Designing a nanobody against a dienelactone hydrolase family protein

The target is a dienelactone hydrolase family protein from an Alphaproteobacteria bacterium.

Target sequence: MAERVTLTAADGHELDAFRSDPATTPKGGIVVIQEIFGLTPHMNRLVDHFAADGYAAIAPALFDRVERGVSLGYVGEDYEKGHKLRAAIGEDWILADVAAALEAVKPAGRVGLVGYCYGGLVAWYAATKLDGLACAISLYGGGVQKLLDRTPKCPMQFHVGDSDRAIPLSDIQKIKDAFPDIPFYVYDGAPHGFCTDDREGAYRPDAAARAHARVLDFMALNVG

Starting nanobody, numbered sequentially along the chain: QVQLQESGGGLVQAGGSLRLSCVASGRSISDDVVVWFRQAPGKERKFVAAILGSSGLYAESVKGRFTISRDNAKNTVHLQMNSLKPEDTAVYYCHSYDVDTGDYYWGKGTQVTVSS

Structure prediction before any mutation:
């Protein structure tokens, strides 16, 4: 079970994070970026899973800029609140907080970043604007097609479902046209959020397992 | 073509009230997240309040003083600003975000000046 720790961003903002360290010498660090639901039990388990695979893993609480302790359900008013929170937080705050998480795990070696949903867009922000990432991975990150005037500073990998209503195939094609060398993995029958293991209706165990295996392979290649 | 137009700004004494409006044309914003941001001279743009559905989310500095609401029949979002303080002085911007497409739109802003 990942611990809750406190980070301080460069602008002085204090934020929480889930942190888990491997039992042995780390292979490197992994920054894990939340969906619009905050630091949920799913995010806690995901941080622990990366630590079990040998990485110093951390998930920063990006919503602490507005409200501390956010952990939402996936439907109804909680879904609406997640969207309000994401809309309240600008890219500069996101980059400062992601950078704090990167610094926290940098003693473990090279650091990769993986983001889910909203966090998949944050992976694009981080890969294009931050120094010090060995790689970045976007899972079902909508909105990247609007930011193609940027260039990633590190290797990247994308995972999207072909049934994701938030990410039409035309948006995927725009990204592929602009960056043909970035690997894209498309999962048949997978909707938005297909890796979220406690989200009924979205979770697709087979696609999630395949995506996670590809994430680990990419981390092994670029991080350690 | 989609446009957001803010109105209702002006000069007001500390302790006073203003009501800002953001009127959308070219599309419905009834299902959008609509956000008020403000920007004081030489500072970064900051979150003030957001609405999606019937409830608002507020920055700590404005809780209890500001109320965000929507009138979907008029394609309009309001910000009621009570107990105004000089530190509320800023240009206030309306921002609309379509959660389904990721499209977003900005208004041009309306000046609010609170004198002591």
């Amino acid at each position: 079970m990942a611990e809750r720790v406190t980070l301080t961003a460069a602008d002085g903002h204090e934020l929480d994070a889930f942190r888990s360290d491997p039992a042995t010498t780390p292979k490197g660090g992994i920054v894990v970026i939340q969906e619009i639901f905050g630091l949920t039990p799913h995010m806690n388990r995901l941080v622990d899973h990366f630590a079990a695979d040998g990485y110093a893993a951390i998930a920063p609480a990006l919503f602490d800029r507005v409200e501390r302790g956010v952990s939402l359900g996936y439907v109804g008013e909680d879904y609406e609140k997640g969207h309000k929170l994401r809309a309240a937080i600008g890219e500069d705050w996101i980059l400062a907080d992601v950078a704090a998480a990167l610094e926290a795990v940098k003693p473990a070696g090279r650091v990769g970043l993986v983001g889910y949903c909203y966090g998949g867009l944050v992976a694009w922000y981080a890969a294009t604007k931050l120094d010090g990432l060995a790689c970045a991975i976007s899972l079902y990150g909508g909105g990247v097609q609007k930011l193609l005037d940027r260039t990633p500073k590190c290797p990247m990998q994308f995972h999207v479902g072909d049934s994701d209503r938030a990410i039409p195939l035309s948006d995927i094609q725009k990204i592929k046209d602009a960056f043909p060398d970035i690997p894209f993995y498309v999962y048949d029958g997978a909707p938005h959020g297909f890796c979220t293991d406690d989200r009924e209706g979205a979770y697709r165990p087979d696609a999630a397992a395949r995506a996670h295996a590809r994430v680990l392979d990419f981390m092994a290649l670029n991080v350690g | 073509q989609v446009q957001l137009q803010e109105s209702g700004g002006g000069l007001v004494q500390a302790g006073g009230s203003l009501r800002l409006s953001c009127v959308a044309s070219g599309r419905s914003i009834s299902d959008d997240v609509v956000v008020w941001f403000r920007q004081a001279p030489g500072k970064e743009r900051k979150f003030v309040a957001a609405i999606l559905g019937s409830s608002g989310l507020y920055a700590e500095s404005v809780k209890g003083r500001f109320t965000i609401s929507r009138d979907n029949a008029k394609n309009t979002v309001h910000l009621q600003m009570n107990s105004l303080k000089p530190e509320d002085t800023a240009v206030y911007y309306c921002h609309s975000y379509d959660v389904d497409t990721g499209d977003y739109y900005w208004g041009k802003g309306t000046q609010v000046t609170v004198s002591s």

All structures and binding outcomes here are computed predictions, not measurements.

The first variant changes the nanobody's CDR2 loop: L to E at position 52 and G to R at 53. L52 rests against target E80 and K84, while G53 has no steady partner. Would this variant bind more weakly or more strongly than the starting design, our initial reference?

Prediction: Much more weakly, most likely. No reliable bound structure emerges. One possible cause is the new negative charge near target E80, though the arginine may also contribute.

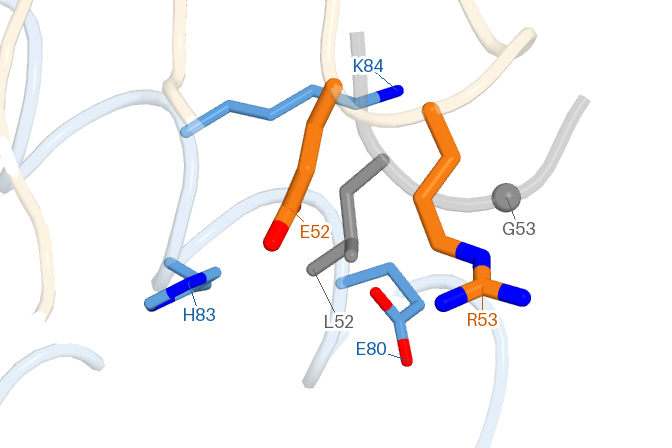
L to E at 52 and G to R at 53 near target E80, H83 and K84, with old side chains gray, new ones orange and target residues blue. Throughout, dashed lines are the polar contacts of just the one model drawn; the description keeps to bonds found in a majority of the models.

In CDR3, G102 only grazes target K146. Is binding worse or better with G to F at position 102?

Prediction: Better. The ring lies against target R86, G142, G143 and A166. Glycines leave their backbone exposed, which probably gives a flat ring a good surface to cover. This variant becomes the reference.

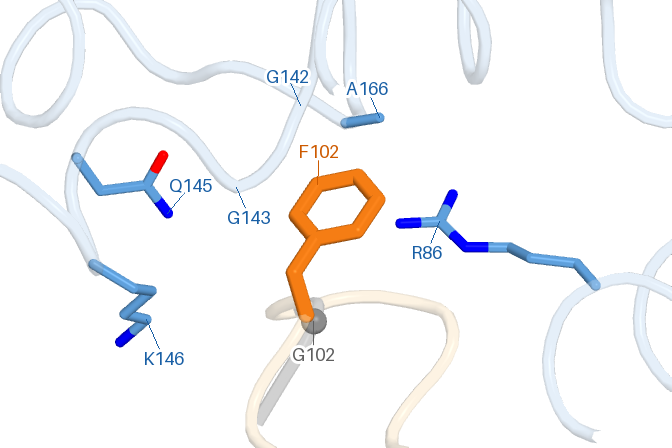
G to F at 102, with target R86, G142, G143 and A166.

Now take V to P at position 35, L to I at 52 and F to Y at 102. V35, in CDR1, touches target A87, L52 meets E80 and K84, and F102 covers the glycine patch. Is it fair to say this variant outperforms the reference?

Prediction: No, it falls far short, with no dependable binding geometry. Proline may disturb the strand around position 35, but the mutations' effects cannot be separated here.

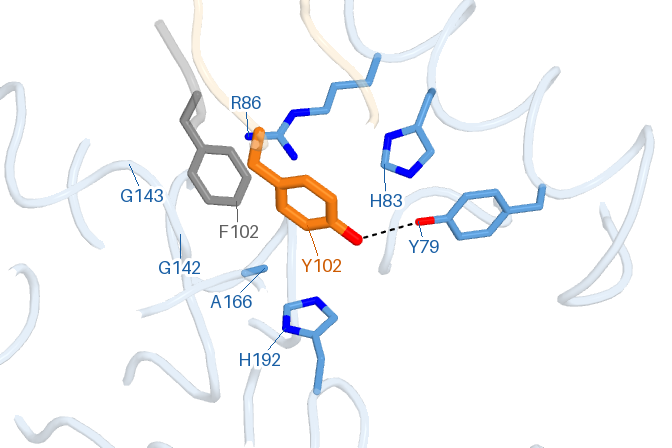
F to Y at 102, with target R86, G142, G143 and A166.

Another variant has S to Y at position 55, Y to W at 97 and F to H at 102. S55 hydrogen bonds to target K84, Y97 does so to target R86, and F102 leans on R86 and the glycine patch. Would it bind less well than the reference?

Prediction: Yes, far less well. Its placement on the target is uncertain. Bulkier replacements for the hydrogen-bonding residues, along with a more polar ring at 102, could spoil the fit.

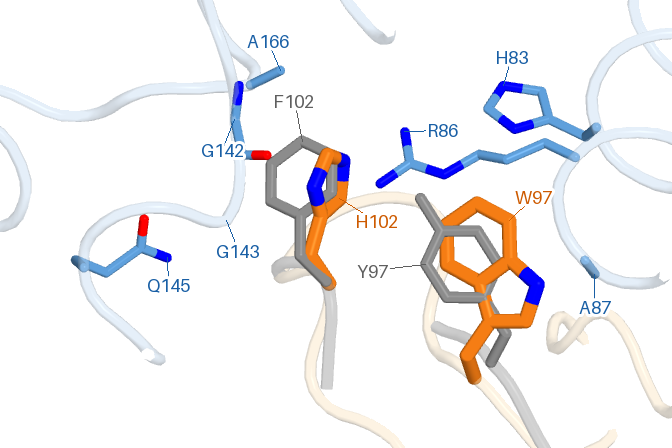
F to H at 102 and Y to W at 97, overlaid on the reference pose near target H83, R86, G142 and G143.

Consider A to I at position 50, F to Y at 102 and Y to R at 104. A50 touches target K84, F102 sits on the glycine patch, and Y104 has no consistent contact. Would these mutations tighten or loosen the grip?

Prediction: Loosen it considerably. Yet I50 adds target A88, and R104 hydrogen bonds to the backbone of target R86, A87 and I89, while Y102 gives up only A166. These contacts do not explain the loss.

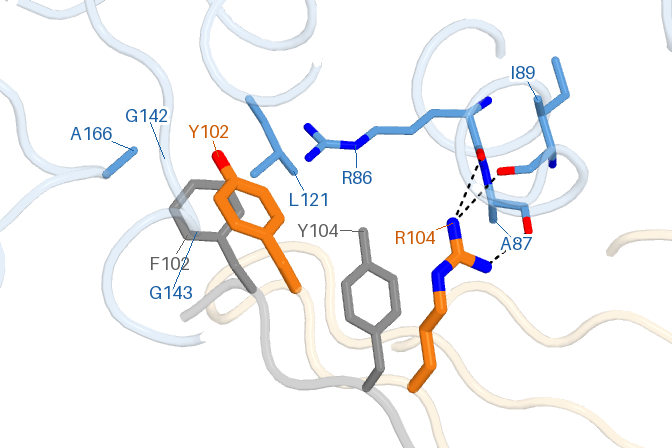
F to Y at 102 and Y to R at 104, with target R86, A87, I89, G142 and G143.

The nanobody's T101 brushes target Q145 and K146, and its D103 forms a salt bridge with K146. Would T to D at position 101 with D to Y at 103 make binding weaker or stronger?

Prediction: Much weaker, most likely. D101 takes over the salt bridge and Y103 rests against the same lysine. The charge may be better placed at 103, although either mutation could be responsible.

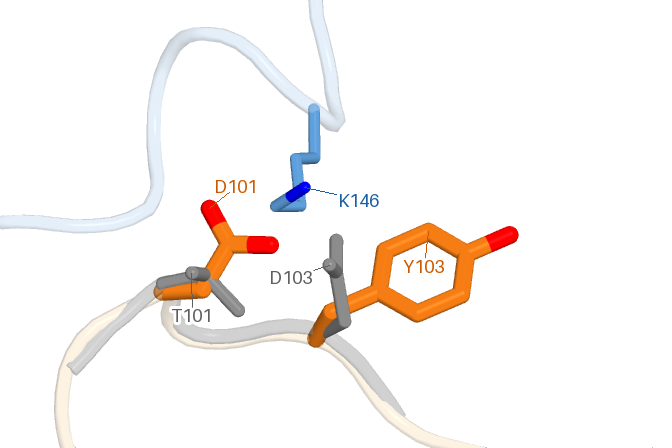
T to D at 101 and D to Y at 103, beside target K146.

The nanobody's I51 hardly reaches target K84. Is binding worse or better with I to L at position 51?

Prediction: Neither; essentially unchanged. Leucine makes the same glancing contact, so this mild swap probably alters little that the target encounters. The reference keeps I51.

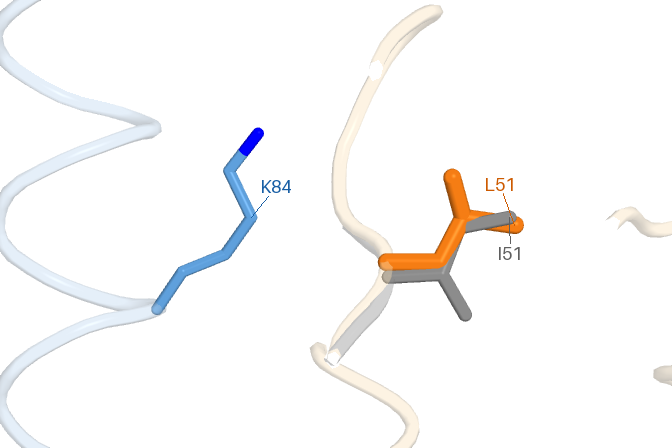
I to L at 51, beside target K84.

The next variant pairs V to M at position 35 with F to Y at 102. V35 contacts target A87, and F102 contacts target R86, G142, G143 and A166. Can we say it outperforms the reference?

Prediction: No, it underperforms badly. M35 still touches A87, while Y102 stays on the glycines, leaves R86 and hydrogen bonds to the A166 backbone. The longer methionine may crowd a space that suits valine.

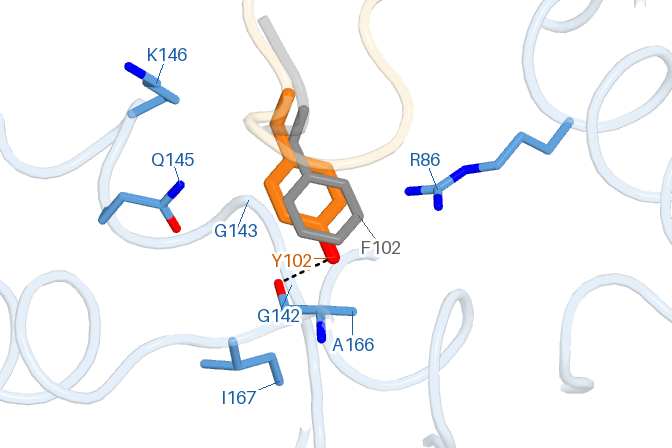
F to Y at 102, with target R86, G142, G143, A166 and I167.

Back in CDR2, L52 lies on target E80 and K84, and S55 hydrogen bonds to K84. Would a variant with L to A at position 52 and S to R at 55 bind less well than the reference?

Prediction: Yes, much less well. A52 keeps the same neighbours, and R55 gains a salt bridge to target E77 while retaining the backbone hydrogen bond to K84. Serine's additional bond is gone, however, and that loss or alanine's smaller surface may outweigh the gain.

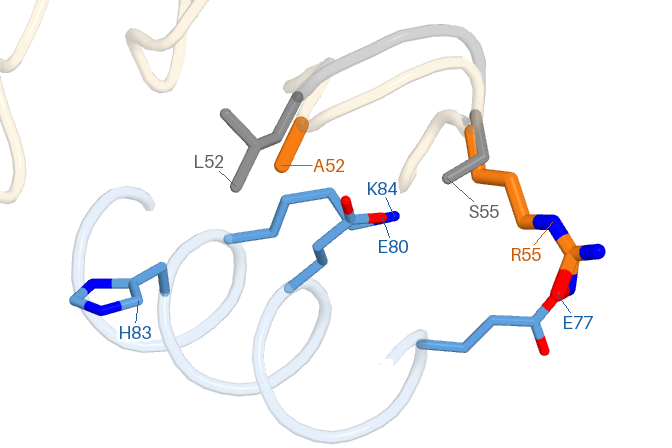
L to A at 52 and S to R at 55, with target E77, E80 and K84.

F102 spans target R86, G142, G143 and A166. Would F to Y at position 102, on its own, tighten or loosen the grip?

Prediction: Neither, likely. Tyrosine covers the same residues, and the reference keeps F102. Either ring seems acceptable, which suggests that the earlier Y102 variants suffer from their other mutations. In particular, it implicates methionine at 35.

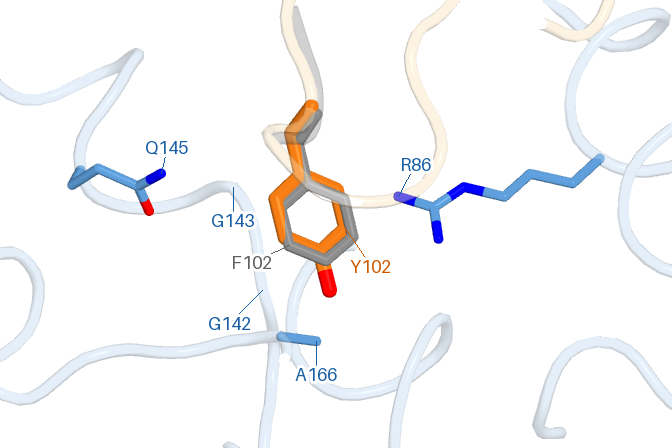
F to Y at 102, with target R86, G142, G143, Q145 and A166.

In CDR1, V33 nestles against target H83, K84 and A87. Would V to Y at position 33 make binding weaker or stronger?

Prediction: Far weaker, most likely, and no convincing complex forms. Valine sits directly on a target helix, where there is probably no room for a large ring.

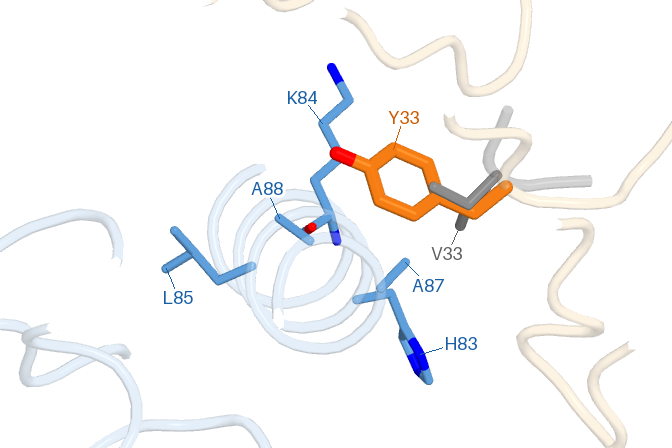
V to Y at 33, with target H83, K84 and A87.

L52 contacts target E80 and K84, with S55 hydrogen bonding to that lysine. Is binding worse or better with L to I at position 52 and S to Y at 55?

Prediction: Much worse. The nanobody finds no well-defined position. Every replacement of S55 so far accompanies a large drop, hinting that its small hydroxyl side chain matters, though none is tested alone.

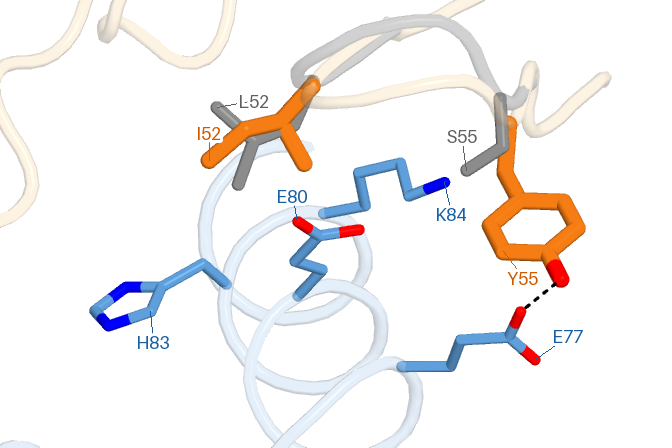
L to I at 52 and S to Y at 55, with target E77, E80 and K84.

Now combine L to I at position 52, G to V at 56 and V to L at 99. L52 meets target E80 and K84, G56 skims K84, and V99 touches target H83. Would this variant bind less well than the reference?

Prediction: Yes, by a wide margin, leaving no trustworthy contacts to inspect. Isoleucine and valine branch close to the backbone and might distort CDR2.

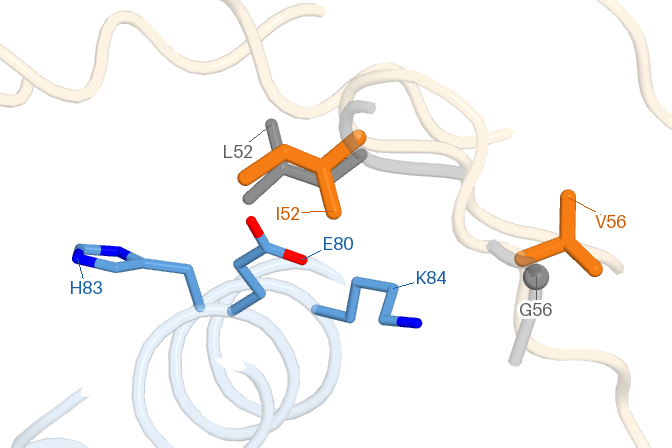
L to I at 52 and G to V at 56, with target E80, H83 and K84.

In CDR3, V99 rests on target H83, while D100 scarcely meets target A166. Would V to I at position 99 and D to M at 100 tighten or loosen the grip?

Prediction: Tighten it. I99 keeps the H83 contact, and M100 settles against target R165. Extra nonpolar surface plausibly helps, though neither mutation can take sole credit. Both enter the reference.

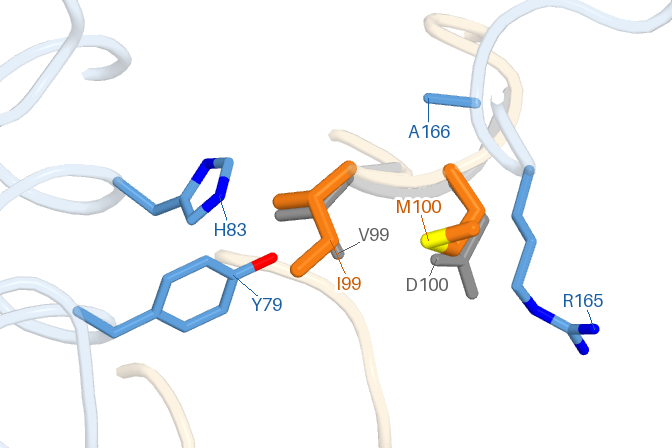
V to I at 99 and D to M at 100, with target Y79, H83, R165 and A166.

I to V at position 99 and F to G at 102 restore two starting residues. I99 touches target H83, and F102 covers target R86, G142, G143 and A166. Would this variant bind more weakly or more strongly than the reference?

Prediction: More weakly, most likely. V99 still meets H83, but G102 merely grazes target K146, and M100 loses target R165. The missing ring is the likely cause, and it may also help position the surrounding loop.

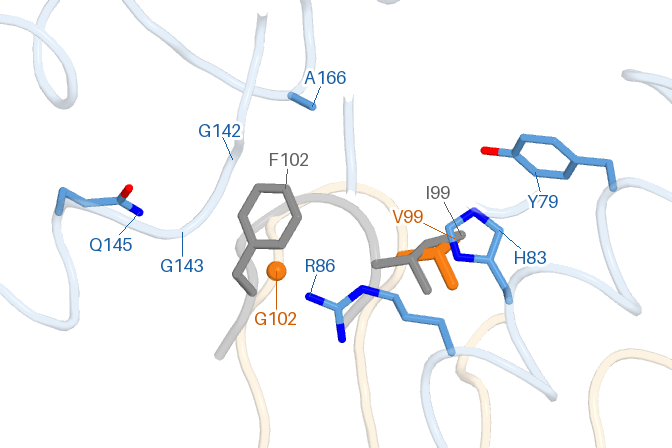
I to V at 99 and F to G at 102, with target H83, R86, G142, G143 and A166.

V35 touches target A87, and L52 now lies against target E80, H83 and K84. Is binding worse or better with V to Y at position 35 and L to V at 52?

Prediction: Far worse, with no clear docking arrangement. Tyrosine may be too bulky at 35, and valine may cover too little of the helix at 52.

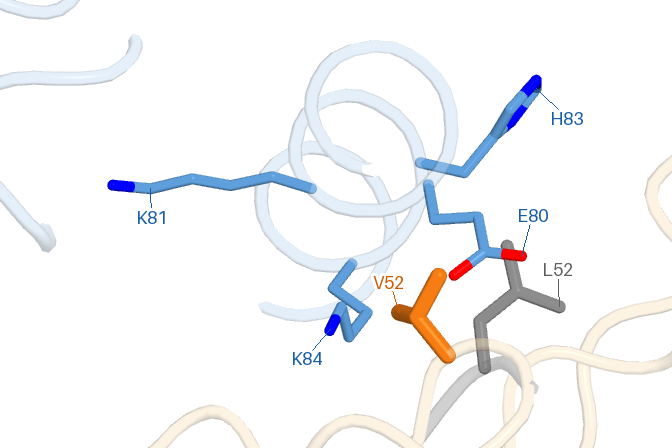
L to V at 52, overlaid on the reference pose beside target E80, K81, H83 and K84.

Take L to F at position 52, Y to D at 97 and Y to D at 104. L52 contacts target E80, H83 and K84, Y97 leans on and hydrogen bonds to target R86, and Y104 has no stable partner. Is it fair to say this variant outperforms the reference?

Prediction: Yes, it binds better. F52 keeps leucine's neighbours, D97 forms a salt bridge with R86, and D104 still lacks a steady contact. Charge pairing and a broader surface on the helix could both help, but no variant isolates them. All three mutations are kept.

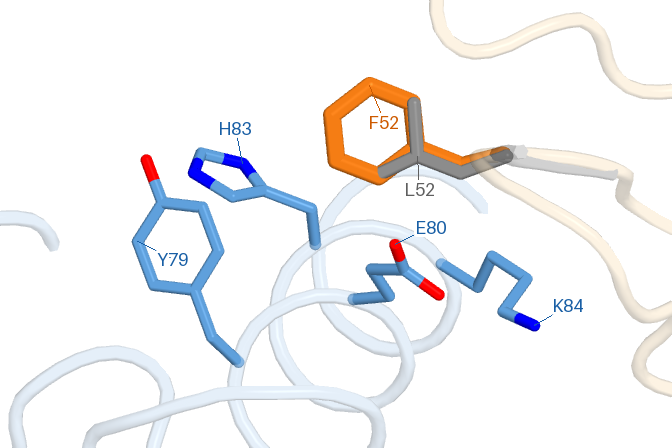
L to F at 52, with target Y79, E80, H83 and K84.

This is the best design overall, predicted to bind far better than the start. It carries F52, D97, I99, M100, F102 and D104.

Final sequence: QVQLQESGGGLVQAGGSLRLSCVASGRSISDDVVVWFRQAPGKERKFVAAIFGSSGLYAESVKGRFTISRDNAKNTVHLQMNSLKPEDTAVYYCHSDDIMTFDDYWGKGTQVTVSS

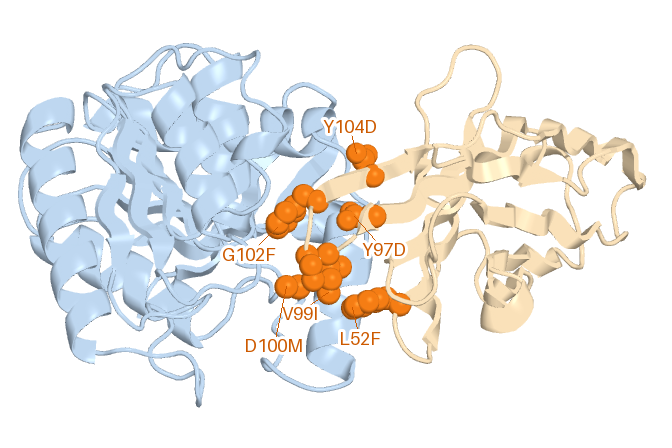
The final complex, with the target pale blue, the nanobody pale orange and side chains that differ from the start as orange spheres.

The predictions favor a binder that fits closely along the target helix from E80 to A88. Compact V33, V35 and A50 sit against it, flanked by the nanobody's F37, F47, F52, L57 and I99, while S55 hydrogen bonds to target K84. In CDR3, they favor acidic residues at 97 and 103, opposite target R86 and K146, and a flexible nonpolar residue at 100, against R165. The clearest single gain is phenylalanine at 102 over target G142 and G143, where tyrosine does about as well.

The predictions argue against a large ring at 33 and, on evidence from combined mutations, against bulk or proline at 35, replacing S55, or moving the acid from 103 to 101. At 52 they favor leucine or phenylalanine, although the alternatives appear only alongside other changes. New salt bridges or hydrogen bonds are not enough by themselves: the favored designs add contacts while preserving the close fit around target K84 and A87.